The target is aminodeoxychorismate lyase.

Target sequence: MNRRFALMIDPLAEGVDRSDYGDTLTAVDAAAPALSVGELSTQRGDGVFESIGVIDGHAQEVVPHLERLAHSAQLCDLPAPNLAQWRQAIDQAASRCADGEAVIKLILSRGVEHGPTPTAWVTAAPASDFSRMRAEGVRVVTLDRGYDLGAAERAPWLLLGAKTLSYAVNMAALREAHRRGADDAIFLSSDGFVLEAPTASLILRFGDRFVTPAPTGGILHGTTQLSVYEHLSARGFVVGYERIPASDLPRADAAWLVSSVRLAAAITAIDGASLPVDQVLTDELNAYLLSPRD

Starting minibinder: MSLERLKGLPPSDEAAEAVLRALLNPPEPEVPEGLTPDERALFWRVFKRGVYRPFDEETIEKARELMRRDWEEIRR

The two are predicted to dock like this:
């Protein structure tokens, strides 16, 4: 059964307050052409996005995702989204999701080149099957990202920390990991610190302490990483942010890639060197992440 | 103390103020020492609400209501 759904949004200014935004939301055939060839999202990657996990029709963590969409838009000098309008679009998309795991994507584009308005839409589709990665983990390689930890402050036009559509480098990194016989990658700064994966945040365990790379180093501040930190804190663990030297990676007692759709995948090896795996805790994290969360 | 005894209890005044302060200054969270595990979980839930778009002081009173609901959910 085709469960793909697409909803075009006629974007309203941030301050427009309505009880119903329905006349600004238009369902379209997800398989039909819906964008101009002059669309800057496709021509230049000039737009921002969010991916929201949907579990049995429940859209997970909608408010943090919407606030991050607005943050990414601000960093790219896009118009601030009307979050109530986008919330209604998400609710409509979620109502079309069958039971099981689905993904809602939010897209806010600069629009058609030389045009007066942004292009905006949401899609809903079944999620890929990540059960194997959650159960068996992933092998990763380390790749140099090409900038030091100070680059985001020094060169804000790099848009480090914005979730832009300009993903060619991330996809090339994943292809390089696959060529080396791994499943994924971890980016390192040129001055030797751990950053993030192409589509996920990294969490490391050292004893009873869990750490993730600090977002001030020019990486995305992950919504799923924050949810994992809430859970780990409720279980009595110490969690925090650090500048993590790459030389610390082989010493981790456990490590995970975490993201909104794959959820938690244990890292089984880094650059061919095995790491310990805590599959009991991994299963616990995924049970939590699959539960309804707001 | 058992989890049943924690049901319905508010966080300490110190923890509540530290948690609300996270909404004002998200890029560098300062997790207070001495929080219980449930209070630390509340801290991260509240921080997540404000990390991308911090609340201003004008809206902080609404945040107290949200924090109460978050606290009830965390303890379940």
């Amino acid at each position: 059964m085709n469960r793909r759904f697409a909803l075009m949004i006629d974007p309203l200014a941030e301050g427009v307050d309505r009880s119903d935004y329905g006349d600004t939301l238009t369902a379209v055939d997800a398989a039909a052409p819906a964008l101009s060839v002059g669309e800057l999202s496709t021509q230049r990657g000039d737009g921002v996005f969010e991916s929201i996990g949907v579990i049995d029709g429940h859209a997970q963590e909608v408010v943090p995702h919407l606030e991050r969409l607005a943050h990414s838009a601000q960093l790219c000098d896009l118009p601030a989204p009307n979050l109530a309008q986008w919330r209604q679009a998400i609710d409509q998309a979620a109502s079309r999701c069958a039971d099981g795991e689905a993904v809602i994507k939010l897209i806010l584009s600069r629009g058609v080149e030389h045009g007066p308005t942004p292009t905006a839409w949401v899609t809903a589709a079944p999620a890929s099957d990540f059960s194997r990665m959650r159960a068996e983990g992933v092998r990763v390689v380390t790749l140099d990202r090409g900038y030091d930890l100070g680059a985001a402050e020094r060169a804000p036009w790099l848009l480090l920390g914005a979730k832009t559509l300009s993903y060619a480098v991330n996809m090339a990194a994943l292809r390089e990991a696959h060529r080396r016989g791994a499943d994924d990658a971890i980016f390192l700064s040129s001055d030797g610190f751990v950053l993030e994966a192409p589509t996920a945040s990294l969490i490391l365990r050292f004893g009873d302490r869990f750490v993730t790379p600090a977002p001030t180093g020019g990486i995305l501040h992950g919504t799923t990483q924050l949810s994992v930190y809430e859970h780990l804190s409720a279980r009595g663990f110490v969690v925090g942010y650090e500048r993590i030297p790459a030389s610390d990676l082989p010493r981790a007692d456990a490590a995970w890639l975490v993201s909104s759709v794959r959820l938690a995948a244990a890292i089984t090896a880094i650059d061919g060197a095995s790491l310990p795996v805590d599959q009991v805790l991994t299963d616990e994290l995924n049970a939590y992440l699959l539960s309804p969360r707001d | 103390m058992s989890l049943e005894r924690l049901k319905g209890l508010p966080p300490s005044d110190e923890a509540a103020e530290a948690v609300l302060r996270a909404l004002l200054n998200p890029p560098e969270p300062e997790v207070p020492e001495g929080l219980t595990p449930d209070e630390r979980a509340l801290f991260w839930r509240v921080f997540k609400r404000g990390v991308y778009r911090p609340f201003d002081e004008e809206t902080i009173e609404k945040a107290r209501e949200l924090m109460r609901r978050d606290w009830e959910e965390i303890r379940r």

All structures and binding effects here are predictions from modelled interfaces, not measurements.

Round 1 makes the change V51P in a binder loop, where the valine only grazes target H221 and L226. V51P leaves the design a far weaker binder by prediction. The variant has no reliable bound model, so its contacts are unknown. Since the valine touches so little, proline's restriction of the backbone is a likelier cause than lost packing.

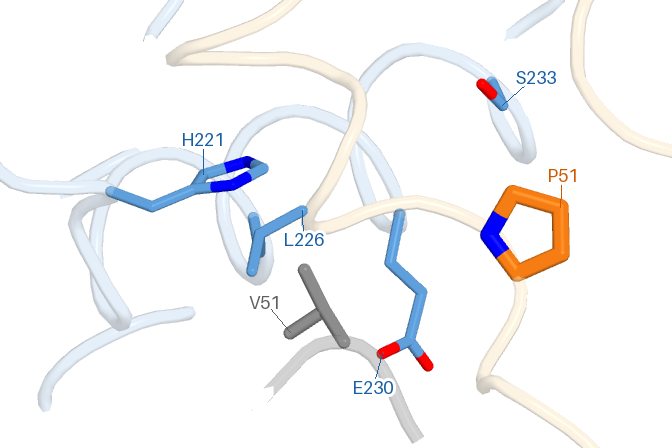
V51P laid onto the baseline's pose, with the old side chain gray, the new one orange, and target H221, L226, E230 and S233 blue. Only one of the repeated predictions is pictured each time, with dashes for its possible hydrogen bonds; some don't hold up in repeat predictions, and the text doesn't count them.

Round 2 tries W44Y in the binder's second helix. The tryptophan lies against target L226, Y229, E230, V239 and Y241 and hydrogen bonds to target S233. The W44Y mutant looks like a large step backward in the predictions, and it cannot be placed on the target with confidence. Tyrosine is also aromatic and can hydrogen bond, so this patch probably needs the size and shape of the indole.

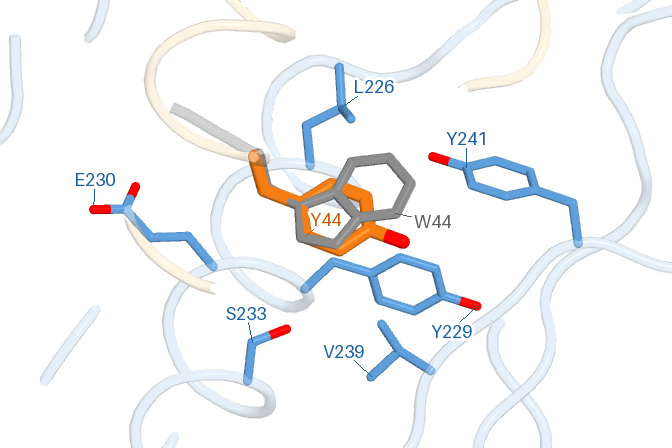
W44Y beside target L226, Y229, E230, S233, V239 and Y241.

Round 3 combines D38S+R53A. Binder D38, in helix 2, hardly reaches target A234, while loop residue R53 forms salt bridges with target E14 and E67. Carrying both changes, the binder is predicted to bind far worse than the baseline, and no dependable pose emerges. Losing the arginine's charge pairing is a plausible cause, but neither change is tested alone.

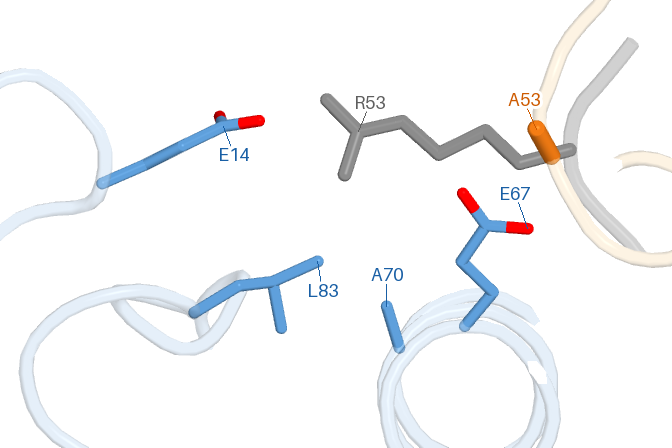
R53A with target E14, E67, A70 and L83.

Round 4 pairs P29A+R40K. The binder's loop proline rests on target Y241, and its helix 2 arginine just brushes target S233. The pair makes for a stronger predicted binder and becomes the baseline. Binder A29 still meets target Y241, and K40 lightly touches target S233 and G236. The pose shifts: binder P27 gains target T216, W44 adds packing against target S233, and K48 hydrogen bonds to the backbone of target D294. Meanwhile binder P37 leaves target A234 and G236, and A41 leaves target E230. The gain may come from this reseating, though it cannot be assigned to either change.

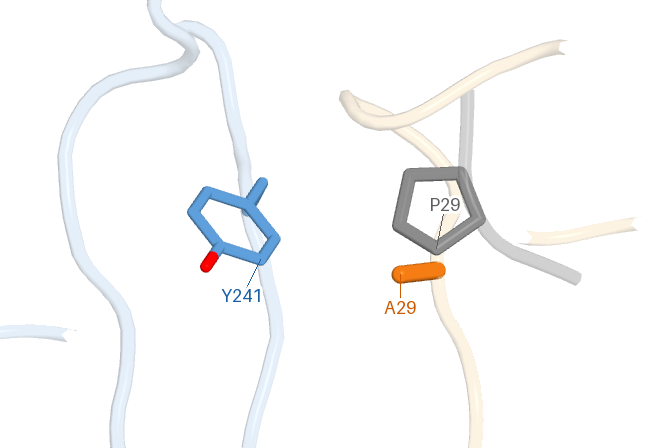
P29A next to target Y241.

Round 5 tests Y52N. This binder loop tyrosine contacts target P64, E67, R68, H221, T223 and L226. It also hydrogen bonds to the backbone of target H221 and, through its own backbone, to target H71. In the model, the Y52N mutant looks like a major setback. Asparagine packs only against target R68 and H71, and binder W44 loses target L226, although R53 picks up packing on target E67. The small amide apparently cannot span the surface the ring covers.

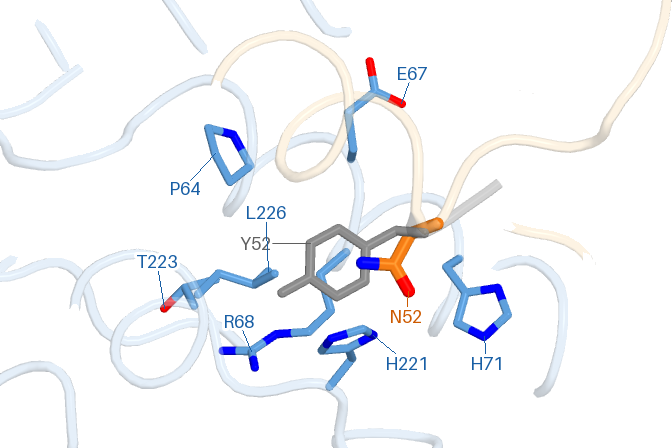
Y52N among target P64, E67, R68, H71, H221, T223 and L226.

Round 6 brings P26Y+W44H. Binder P26 sits in a loop at the fringe of target Y241, while W44 covers target L226, Y229, E230, S233 and V239. With these changes, computed binding is far worse than the baseline's, and there is no trustworthy pose to inspect. A smaller ring at position 44 would fit the lesson of round 2, but P26Y may contribute too.

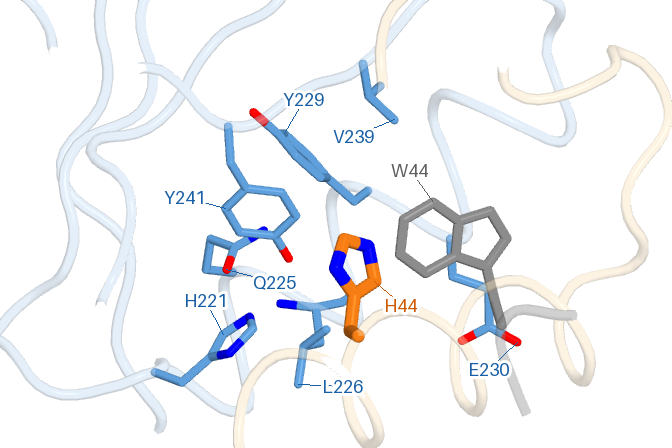
W44H laid onto the baseline's pose, with target residues including L226, Y229, E230, V239 and Y241.

Round 7 introduces Y52E, replacing the tyrosine that reaches from target P64, E67 and R68 across to target H221, T223 and L226. Y52E leaves the design a much weaker binder by prediction, with no convincing placement on the target. Like asparagine, glutamate lacks the ring, which is probably the shared problem. Its negative charge near target E67 may add to the cost.

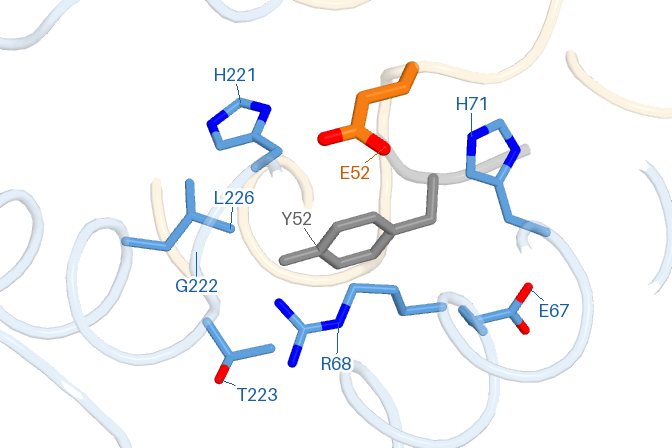
Y52E laid onto the baseline's pose, near target E67, R68, H71, H221, T223 and L226.

Round 8 makes the change P27K, at a binder loop proline that touches target T216. The P27K mutant looks like an improvement in predicted binding and is carried forward. Lysine contacts both P215 and T216 on the target. Binder P37 regains target A234 and G236, and A41 meets target A234. In exchange, binder W44 loses its packing on target S233, and the hydrogen bonds from K48 to target D294 and from Y52 to target H71 disappear. The lysine forms no salt bridge, so longer reach or a freer loop is the likelier benefit.

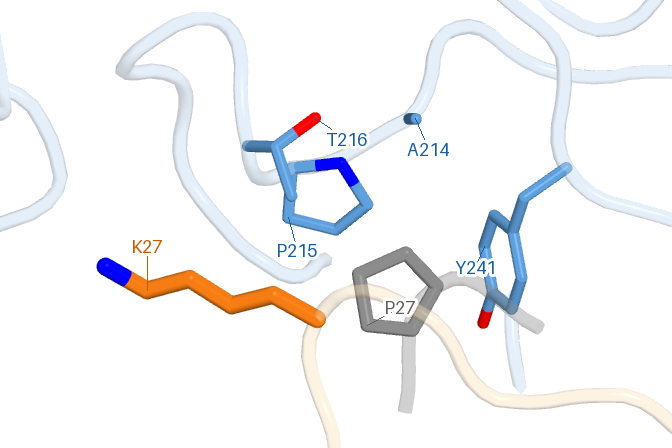
P27K with target A214, P215, T216 and Y241.

Round 9 tries G50L at the end of binder helix 2, where the glycine has no consistent contact with the target. Carrying G50L, the binder is expected to bind better than the baseline, and it becomes the new one. Leucine makes no lasting contact either, and binder V51 loses its packing on target H221, so the contacts do not explain the gain. Leucine may steady the helix, since it favors that conformation more than glycine does.

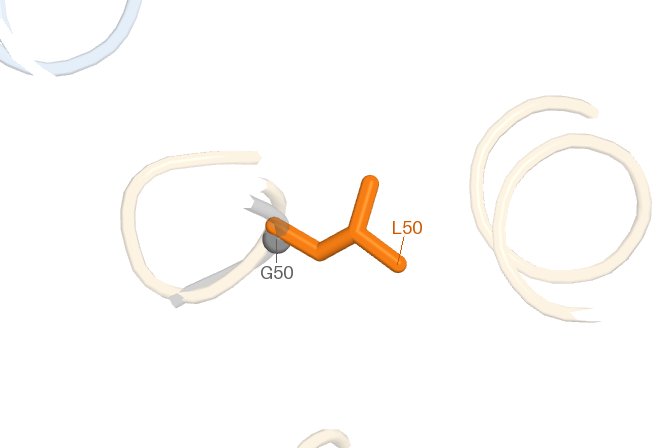
G50L, with no target residue close enough to be drawn.

Round 10 combines K48M+V51E. Binder K48, in helix 2, lies along target E61, P64 and L226, forms salt bridges with target E61 and E230, and hydrogen bonds to target S227, though it sits near the like charge of target R293. Binder V51 skims target H221 and L226. The pair leaves the design far weaker in predicted binding. Methionine keeps the packing but none of the polar bonds, while E51 touches and hydrogen bonds to target H221. Binder Y52 also loses target P64 and T223, and K27 loses target P215. The missing salt bridges are a likely cause, but the glutamate could also be unsettling the neighboring tyrosine.

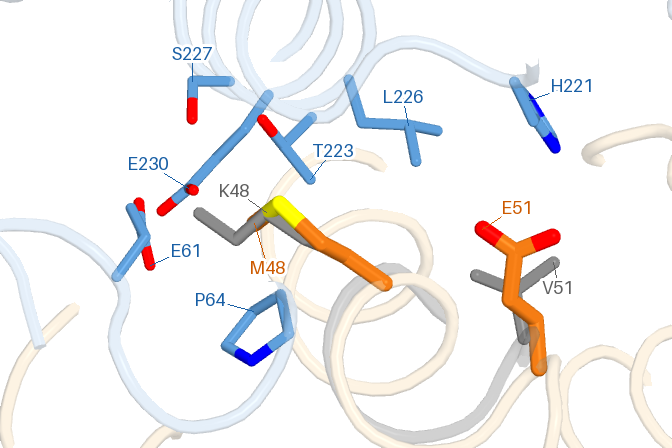
K48M+V51E with target E61, P64, H221, L226, S227 and E230.

Round 11 tests K27P, returning the lysine that contacts target P215 and T216 to proline. The K27P mutant looks like a step backward in the predictions. Proline keeps only target T216, and binder K48 loses its hydrogen bond to target S227, while R49 gains target V63. This agrees with round 8 and suggests that the lysine's reach still helps with L50 present.

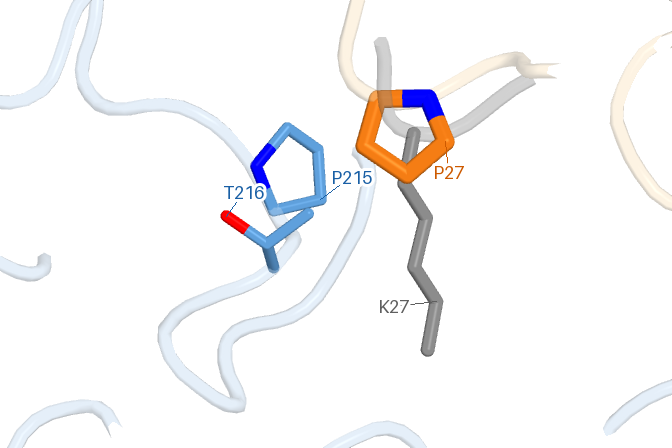
K27P beside target P215 and T216.

Round 12 joins K27P+V51P, replacing the same lysine and the valine at the edge of target H221 and L226. Carrying both prolines, the binder is modelled as binding far worse than the baseline. The contacts move as in round 11, except that P51 now packs against target H221. The drop is larger than for K27P alone, which points to V51P, as in round 1. Added contact apparently does not make up for a constrained backbone next to binder Y52.

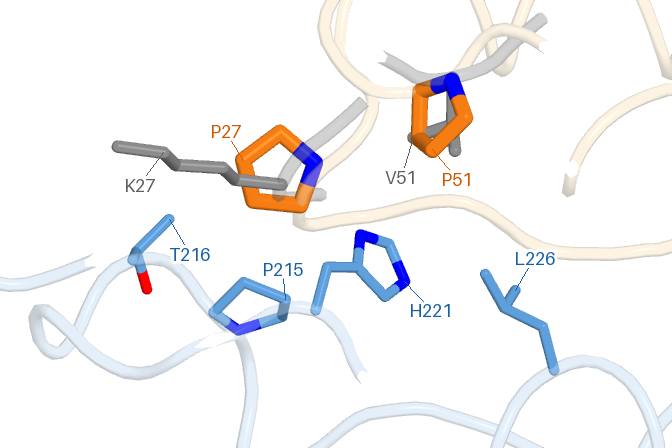
K27P+V51P with target P215, T216, H221 and L226.

Round 13 introduces R45Y in binder helix 2, where the arginine leans on target E230 and forms a salt bridge with it. R45Y makes for a weaker predicted binder. Tyrosine finds no stable contact, and binder P37 and A41 come away from the target's A234 and G236 patch. New contacts from binder W44, R49 and V51 to target S233, V63 and H221, respectively, do not compensate. The salt bridge probably helps hold this part of the helix down.

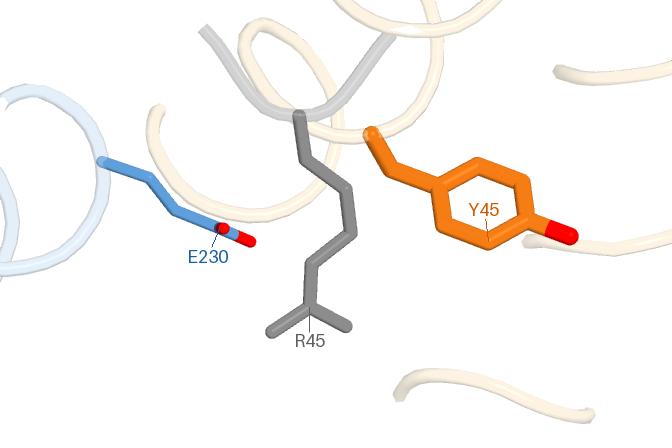
R45Y next to target E230.

Round 14 pairs V51M+Y52G. The binder's valine makes only glancing contact with target H221 and L226, while its tyrosine lies against target P64, E67, R68, H71, H221 and T223. The double mutant looks like a large loss in predicted binding, and its position on the target is uncertain. Removing the ring fits the other results at position 52, although the methionine's share is unknown.

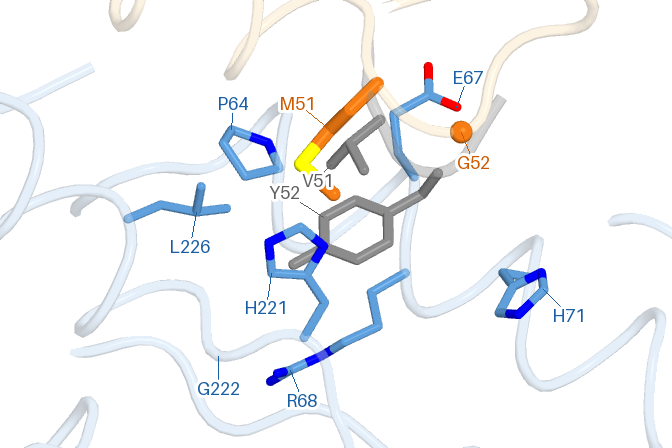
V51M+Y52G among target P64, E67, R68, H71, H221 and L226.

Round 15 tries P26S+R45S. Binder P26 now grazes target H221, and R45 pairs with target E230. With both serines, the binder is predicted to bind worse than the baseline. S26 stays marginal, and S45 scarcely reaches target E230. Binder P37 and A41 again lose their contacts, while V31 gains target V239, W44 packs against target S233, and K48 hydrogen bonds to the backbone of target D294. The resemblance to round 13 suggests the lost salt bridge matters, though P26S is not tested separately.

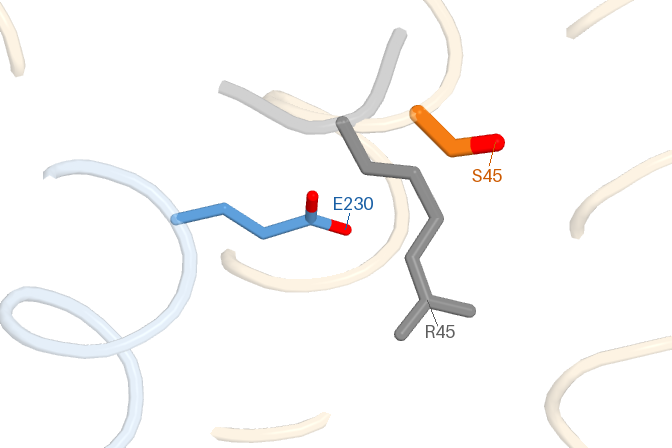
R45S next to target E230.

The best design overall is the baseline set in round 9. It carries P27K+P29A+R40K+G50L, has a confidently modelled interface, and is predicted to bind far better than the start.

Final sequence: MSLERLKGLPPSDEAAEAVLRALLNPKEAEVPEGLTPDEKALFWRVFKRLVYRPFDEETIEKARELMRRDWEEIRR

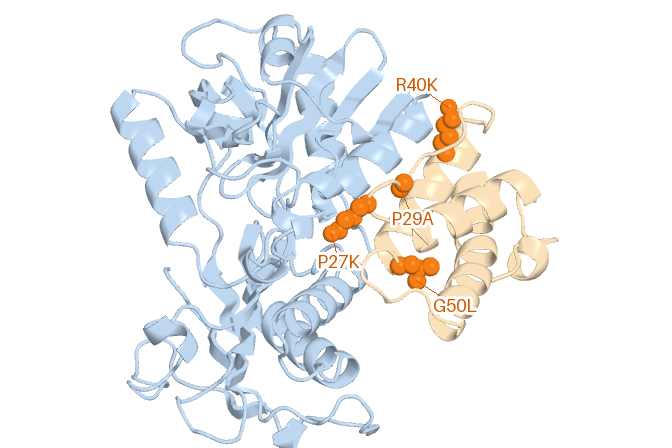
The whole final complex, with the target pale blue, the binder pale orange, and side chains that differ from the start as orange spheres.

Against this target, the predictions favor a helix and following loop anchored by large aromatic residues. Binder position 44 wants tryptophan, spread over target L226, Y229, E230, V239 and Y241 and hydrogen bonded to target S233. Position 52 wants tyrosine, spanning from target P64, E67, R68 and H71 to target H221 and T223. Between them, binder F47 covers target H221 and L226, though it is never varied.

Around these anchors, the predictions favor long, positive side chains facing the target's glutamates: binder R45 for E230, K48 for E61 and E230, and R53 for E67. Of these, only R45 is tested alone. At the margins, they favor lysine over proline at binder position 27, beside target P215 and T216, and leucine over glycine at position 50. Binder A29 and K40 are supported only as a pair. The changes to avoid are smaller rings at 44, loss of the ring at 52, proline at 51, and neutral replacements for the salt-bridging residues.